The target is arsenate reductase from Chryseobacterium koreense.

Target sequence: MITLLHNNSCSKSRCVFDYLEAEKIPYELVDFVNHPVSEQFLKSVLQKLNLPVEALIRKNEMLFQEQFAQKDISEEEWIKILIENPELMQRPILIKEEAAIIGRPFEKVVEFLKK

Starting nanobody binder, numbered sequentially along the chain: QVQLQESGGGLVQPGGSLRLSCAASGRTFNIDVASWFRQAPGKEREFVATALWSEDFSFYADSVQGRFTVSRDNAKNTVYLQMNSLKPEDTAVYYCAILLDDEDDDDDQYWGQGTQVTVSS

In silico complex, binder last:
């Protein structure tokens, strides 16, 4: 079962959504902007990504630059910050039972979905 | 700001062809990703096609696969939808959407105002 962590205001996230629909690939949509995910869920996603939490931080956002860039923040605290501030979270994310990817570039999405 | 204008719509008989254009103005970009959508009267907007030129990849709705092709001309800042073997079911207002080529693609997707395609005998 494929899970898509989706932000509908993000063009890359919509592109992956459109692809799943067009190819009729079964998936579950998680709209993490309107329905915040739990800390436990995000921790499991990071484990499946095999990436540090820093890889999920969108550092170009004004909120990051103004409130967080100058602080020494633990990974555990970053998880809370990302859940509370979904605009900071990298998207889209595709999740399988034992693996996940950040859905960029699109070539990786195609490769991931073929397995 | 980028502004998009679709054109090339019209009345065509079943089996005919049309080429829609989507011209971008405002500031100049390489168009790396473009999508086409359509909306028939009384129906929700539906996906038609996406081309991702940086990935050399495109995909289409089942209903148009093999009949429609997306292309671009970056020199003219224009995206095209070639529509062949048109059917009455293709009657709709067609919209283009263009995504900017940058790594932070939280920029809003740019939309045009639409062009009417009517397929009728």
């Amino acid at each position: 079962m494929i899970t898509l962590l989706h932000n509908n205001s993000c063009s890359k996230s919509r592109c992956v959504f459109d692809y799943l629909e067009a190819e009729k690939i079964p998936y579950e949509l998680v709209d993490f902007v309107n329905h915040p995910v739990s800390e436990q869920f995000l921790k499991s996603v990071l484990q499946k990504l095999n990436l540090p939490v820093e890889a999920l931080i969108r550092k170009n956002e004004m909120l990051f630059q103004e409130q967080f860039a100058q602080k020494d923040i633990s990974e555990e605290e970053w998880i809370k910050i990302l859940i509370e501030n979904p605009e900071l979270m990298q998207r889209p994310i595709l999740i399988k039972e034992e693996a996940a990817i950040i859905g960029r570039p699109f070539e990786k999405v195609v490769e991931f979905l073929k397995k | 700001q980028v502004q998009l204008q679709e054109s090339g719509g019209g009345l065509v008989q079943p089996g005919g062809s049309l080429r829609l254009s989507c011209a971008a103005s405002g500031r100049t970009f390489n168009i790396d990703v473009a999508s086409w959508f359509r909306q028939a009267p009384g129906k929700e907007r539906e996906f038609v096609a996406t081309a991702l030129w940086s990935e050399d990849f495109s995909f289409y709705a089942d209903s148009v696969q093999g009949r429609f092709t997306v292309s671009r001309d970056n020199a003219k800042n224009t995206v095209y939808l070639q529509m062949n073997s048109l059917k009455p079911e293709d009657t709709a207002v067609y919209y283009c959407a263009i995504l900017l080529d940058d790594e932070d693609d939280d920029d809003d997707q740019y939309w045009g105002q639409g062009t009417q395609v009517t397929v009728s005998s």

The structures here are computed, not measured, so every effect on binding is a prediction.

What happens when the binder takes F59S in CDR2, with D104V and D105S in CDR3? The variant is predicted to bind far worse. In the starting design, Phe59 lies against the target's Asp18, Tyr19, Ala22 and Phe106, while Asp104 and Asp105 form salt bridges with the target's Arg58 and Arg104, respectively. The variant has no reliable placement on the target. Losing the ring or the charges could be responsible, and the starting design stays.

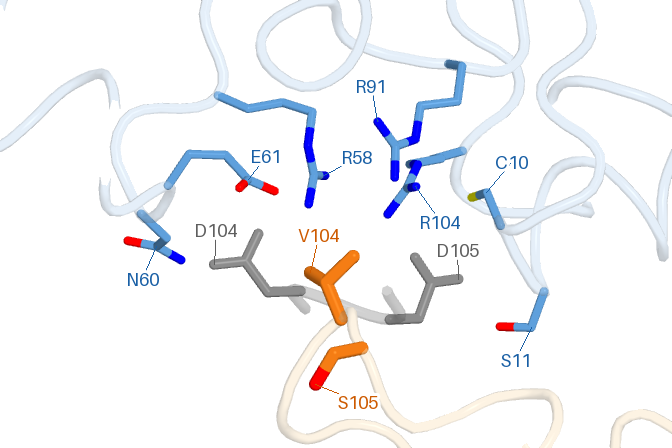
D104V and D105S laid onto the earlier pose near the target's Arg58, Asn60 and Arg104, with old side chains gray, new ones orange and target residues blue. Each close-up shows one of several predicted models, with close polar atoms joined by dashes; the description keeps to bonds found in a majority of the models.

What does S54R do in the binder's CDR2? It is predicted to bind better. Neither serine nor arginine keeps a lasting contact with the target. Elsewhere, the binder's Phe37 meets the target's Asp18, and its Asp105 loses the salt bridge to Arg104. The effect may be indirect, since these contacts do not clearly explain it. S54R is carried forward in the best design so far.

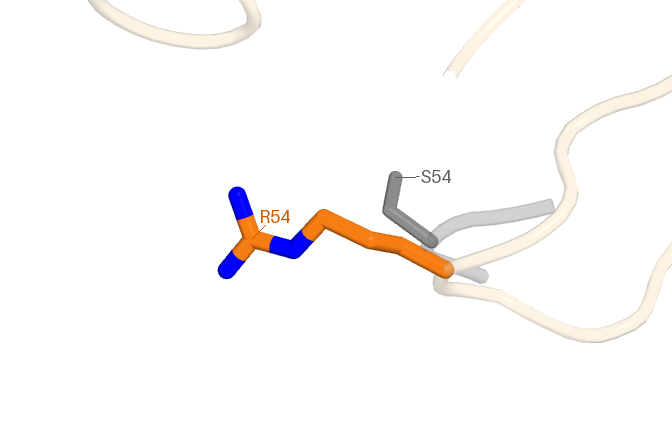
S54R, with no target residue near enough to draw.

How does the neighboring swap E55R fare? Binding is predicted to be far worse. The binder's Glu55 rests against the target's Phe106 and Glu107, putting like charges close together. Arginine looks like a natural partner for Glu107, yet the model finds no dependable pose. The old contacts do not explain this, and the swap is dropped.

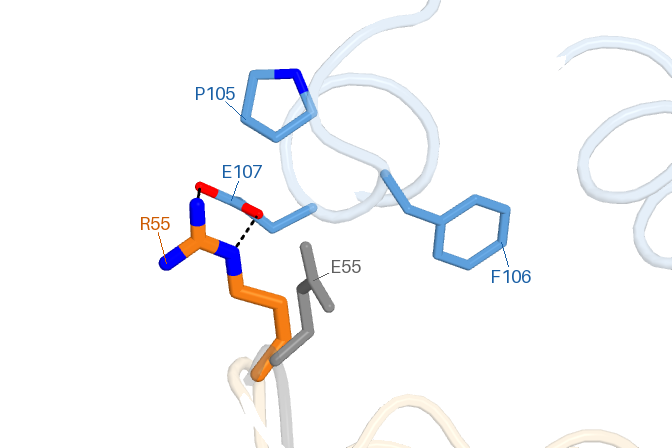
E55R beside the target's Pro105, Phe106 and Glu107.

Does D106E in CDR3 make a difference? The variant is predicted to bind about the same. In the best design so far, Asp106 forms a backbone hydrogen bond to the target's Ser11 and a salt bridge with Arg104. The longer glutamate loses both and sits near the target's Glu61, but the binder's Asp105 takes over the bridge to Arg104. Neighboring acids may be able to cover for one another. The swap is not kept.

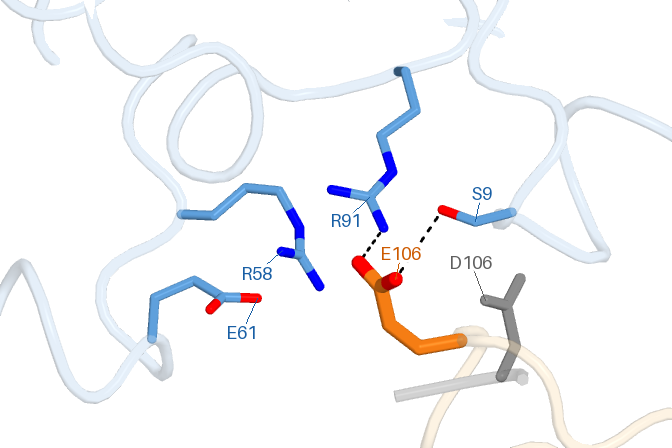
D106E near the target's Ser9, Arg58, Glu61 and Arg91, with the old binder laid onto the new pose.

What about F29V in CDR1, together with L99I and E103D in CDR3? Predicted binding is essentially unchanged. The binder's position 29 stays clear of the target in both forms. Leu99 touches the target's Lys12, whereas isoleucine touches Ser11, and shortening Glu103 removes only a glancing contact with Lys12 and Arg104. These small shifts appear to be tolerated together, and none is retained.

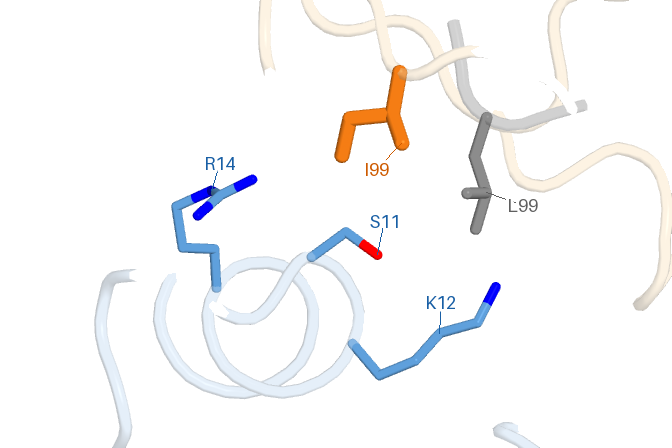
L99I beside the target's Ser11, Lys12 and Arg14.

How does CDR3 respond to D102P? This variant is predicted to bind about as well as the best design so far. Asp102 only grazes the target's Lys12, and proline makes no lasting contact. The binder's Asp105 gains a salt bridge to Arg104, while its Phe37 and Gln109 lose contacts. The acid at 102 seems dispensable, but the swap brings no gain and is left behind.

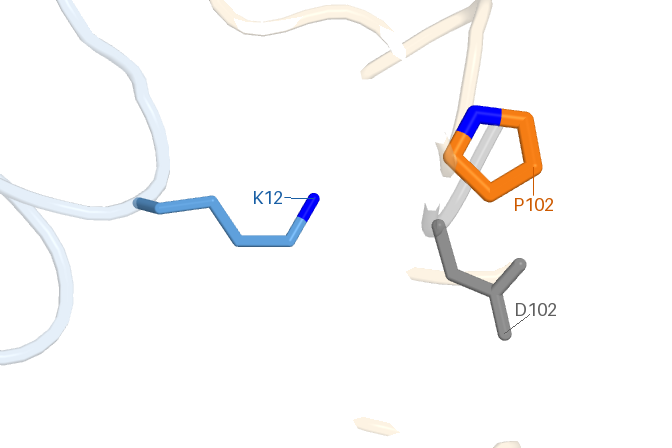
D102P near the target's Lys12.

What follows from combining E55Q, F59Y and D107N? The combination is predicted to bind far worse, and it has no trustworthy pose. Glutamine removes the binder's negative charge beside the target's Glu107. Tyrosine adds a hydroxyl to a ring nestled among the target's Cys15, Asp18, Tyr19, Ala22 and Phe106. Asparagine removes the charge with which the binder's Asp107 pairs with Arg58 and Arg91. This variant cannot separate their effects, and all are discarded.

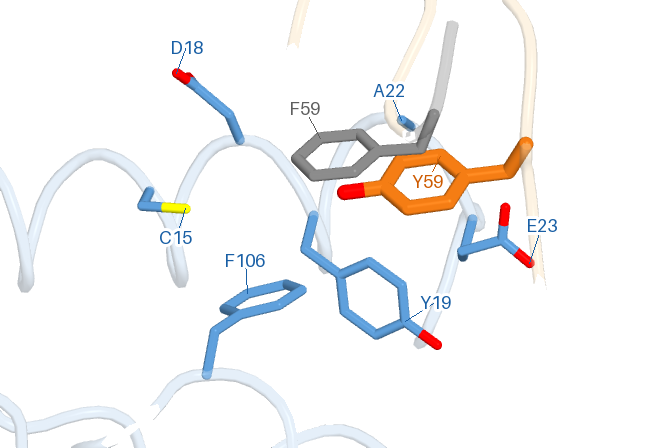
F59Y among the target's Cys15, Asp18, Tyr19, Ala22, Glu23 and Phe106.

And if E55R comes with F57Y and D104Y? Predicted binding is far worse, with no settled pose. The binder's Phe57 lies on a hydrophobic patch made of the target's Tyr19, Phe106 and Val110, while Asp104 now only brushes Arg58, Gln90 and Arg104. Because E55R alone gives a similar result, little can be inferred about either tyrosine. The best design so far stands.

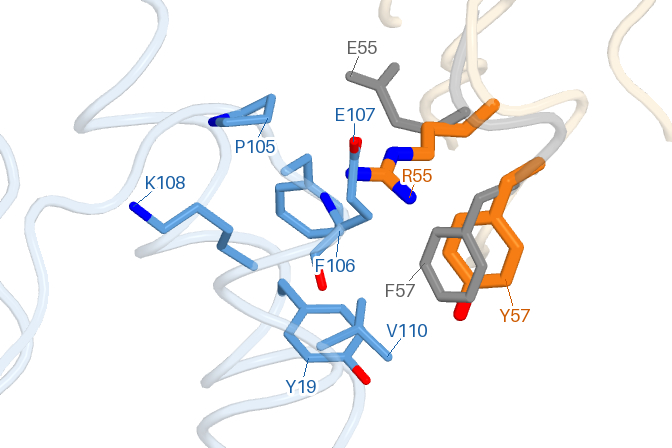
E55R and F57Y laid onto the earlier pose near the target's Tyr19, Phe106, Glu107 and Val110.

What does removing a CDR3 side chain with D104G do? The variant is predicted to bind much as before. Glycine gives up the aspartate's faint contacts with the target's Arg58, Gln90 and Arg104 and adds none. This suggests that the side chain contributes little in the current pose. The swap is not adopted.

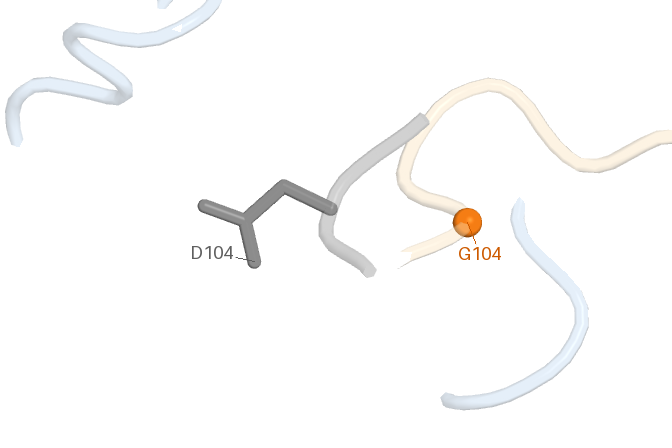
D104G, with the old binder laid onto the new pose and no target residue close enough to draw.

How do F59V, D106Q and D107E work together? They are predicted to make binding far worse, and the binder cannot be placed with confidence. Valine offers much less surface than Phe59 to the target's helices. Gln106 lacks the charge that paired with the target's Arg104, and Glu107 lengthens the binder's acid that met Arg58 and Arg91. Any of these could matter, and none is kept.

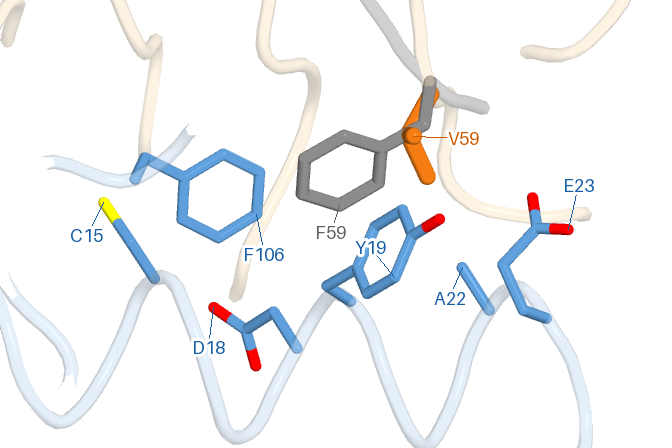
F59V among the target's Cys15, Asp18, Tyr19, Ala22, Glu23 and Phe106.

Does lengthening a CDR3 acid with D105E change anything? Predicted binding stays about level. Asp105 has only fleeting contact with the target's Arg58 and Asn60, and glutamate holds none. Meanwhile, the binder's Gln109 shifts from the target's Ser11 to Arg14. Little seems to depend on the length of this side chain, and aspartate stays.

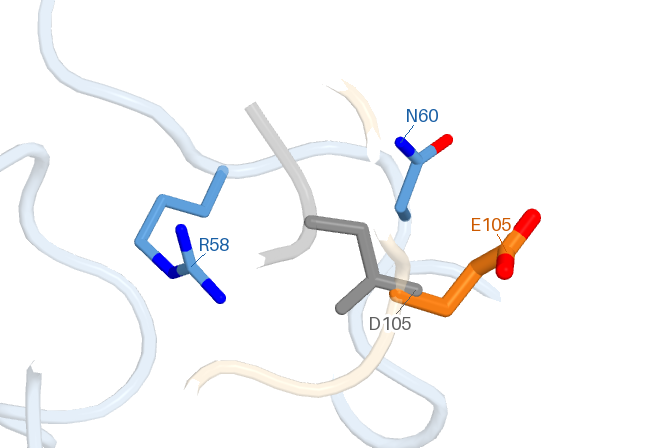
D105E near the target's Arg58 and Asn60.

What comes of E55Y and F57L in CDR2, plus D104V? This variant is predicted to bind worse. The binder's Tyr55 lies against the target's Glu107 and hydrogen bonds to it, but Leu57 keeps only Tyr19, losing Phe106 and Val110. Val104 makes no lasting contact, and the binder's Phe37, Phe47 and Leu52 each lose some packing. Reduced hydrophobic contact may outweigh the new hydrogen bond, though no swap is isolated. The variant is set aside.

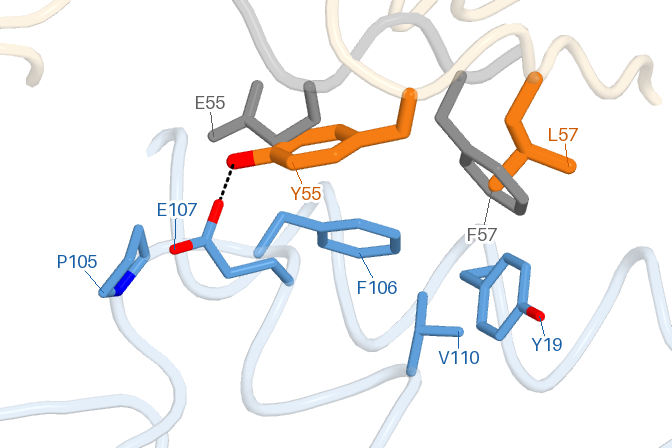
E55Y and F57L beside the target's Tyr19, Phe106, Glu107 and Val110.

What is the effect of F59I alone? The binder is predicted to bind far worse and has no reliable pose. Isoleucine is still hydrophobic, but it is branched and lacks the flat face that Phe59 presents to the target's Tyr19, Phe106 and their neighbors. Shape probably matters here as well as hydrophobicity. Phe59 stays.

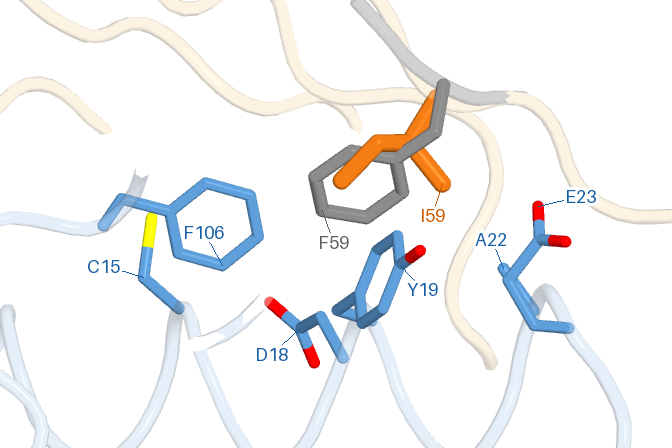
F59I among the target's Cys15, Asp18, Tyr19, Ala22, Glu23 and Phe106.

How does E55R fare alongside D105Y and D108P? Binding is predicted to be far worse, and the placement is uncertain. Before the swaps, the binder's Asp105 only skims the target's Arg58 and Asn60, and Asp108 has no regular partner. E55R, beside the target's Glu107, could account for the result by itself, so the CDR3 swaps cannot be judged. None is carried forward.

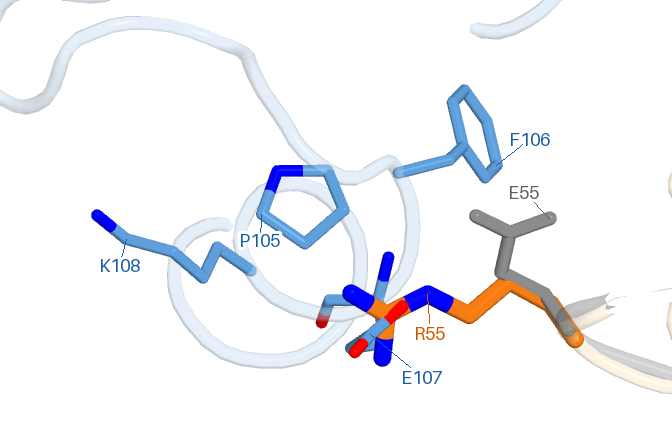
E55R laid onto the earlier pose near the target's Pro105, Phe106, Glu107 and Lys108.

What happens with F59Y by itself? It is predicted to bind far worse, with no convincing pose. The ring remains, so the added hydroxyl may be too bulky or too polar for the space bordered by the target's Tyr19, Ala22 and Phe106. This swap could also suffice to explain the earlier result with E55Q and D107N. Phenylalanine is retained.

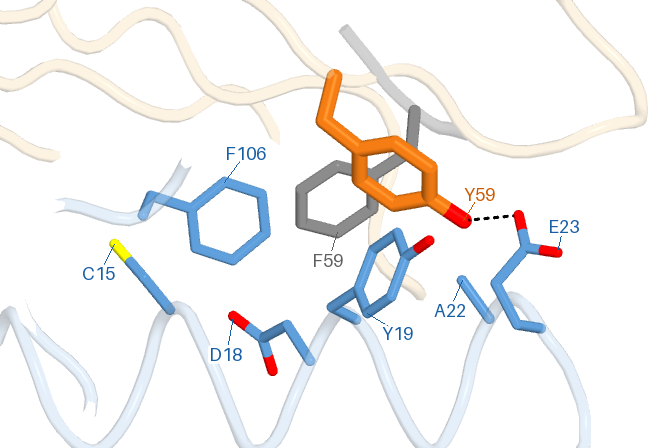
F59Y beside the target's Cys15, Asp18, Tyr19, Ala22, Glu23 and Phe106.

What does E55N do in CDR2? The variant is predicted to bind far better. The short, neutral asparagine only brushes the target's Glu107, ending the close approach of like charges. The binder's Asp32 in CDR1 now meets the target's Pro105 and hydrogen bonds to the backbone of Phe106, which Val33 also touches. The binder's Phe37, Phe47 and Leu52 give up some contacts. Charge relief cannot be the whole explanation, since E55R also removes the acid, so the altered fit probably contributes. With E55N added to S54R, this becomes the best design so far.

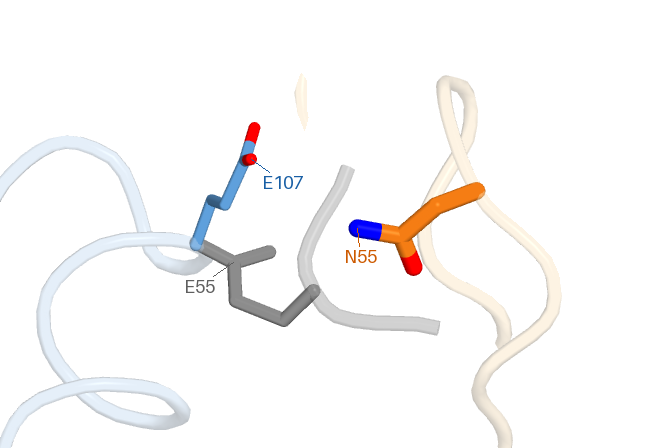
E55N near the target's Glu107, with the old binder laid onto the new pose.

What results from F29S, N55R and D104N together? The variant is predicted to bind better, and all three swaps are kept. The binder's Arg55 forms salt bridges with the target's Glu107 and Glu111, although it also comes near the positive Lys114. Asn104 makes a backbone hydrogen bond to the target's Asn60, and Ser29 stays out of contact. The binder loses Asp105's salt bridge to Arg58 and Gln109's hydrogen bond to Ser11.

No single swap can take the credit. This design differs from the earlier E55R variant only by F29S and D104N, so arginine's effect appears to depend on those positions, in a way the contacts do not explain.

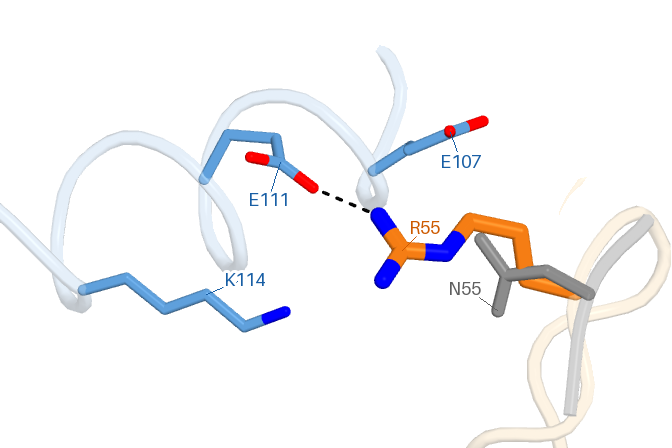
N55R beside the target's Glu107, Glu111 and Lys114.

This last variant is the best overall. It carries F29S, S54R, E55R and D104N relative to the start, and it is predicted to bind far better, with a confidently modeled interface.

Final sequence: QVQLQESGGGLVQPGGSLRLSCAASGRTSNIDVASWFRQAPGKEREFVATALWRRDFSFYADSVQGRFTVSRDNAKNTVYLQMNSLKPEDTAVYYCAILLDDENDDDDQYWGQGTQVTVSS

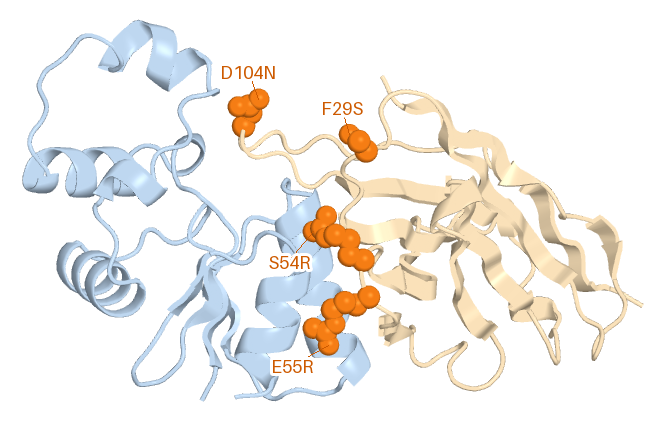
The whole final complex, with the target pale blue, the binder pale orange and side chains that differ from the start as orange spheres.

The predictions favor a binder that covers the target's Tyr19, Phe106 and Val110 with aromatic rings. The clearest need is phenylalanine at binder position 59, where even isoleucine or tyrosine is best avoided. Phe57 also looks worth keeping, though it is never swapped alone. The binder's Asp32, Val33 and Leu52 add contacts around the target's Phe106.

At binder position 55, the predictions favor replacing the glutamate that faces the target's Glu107. Asparagine has the clearest support, while arginine is favored only in the company of Ser29 and Asn104. Arg54 helps in the models without an evident contact.

In CDR3, the modeled interface centers on Asp107, which pairs with the target's Arg58, Arg91 and Arg104, although its role is not tested in isolation. Binder positions 102 to 106 tolerate several swaps. The predictions thus favor keeping the aromatic patch and Asp107, avoiding a like charge beside the target's Glu107, and judging each new charge in the context of the whole binder.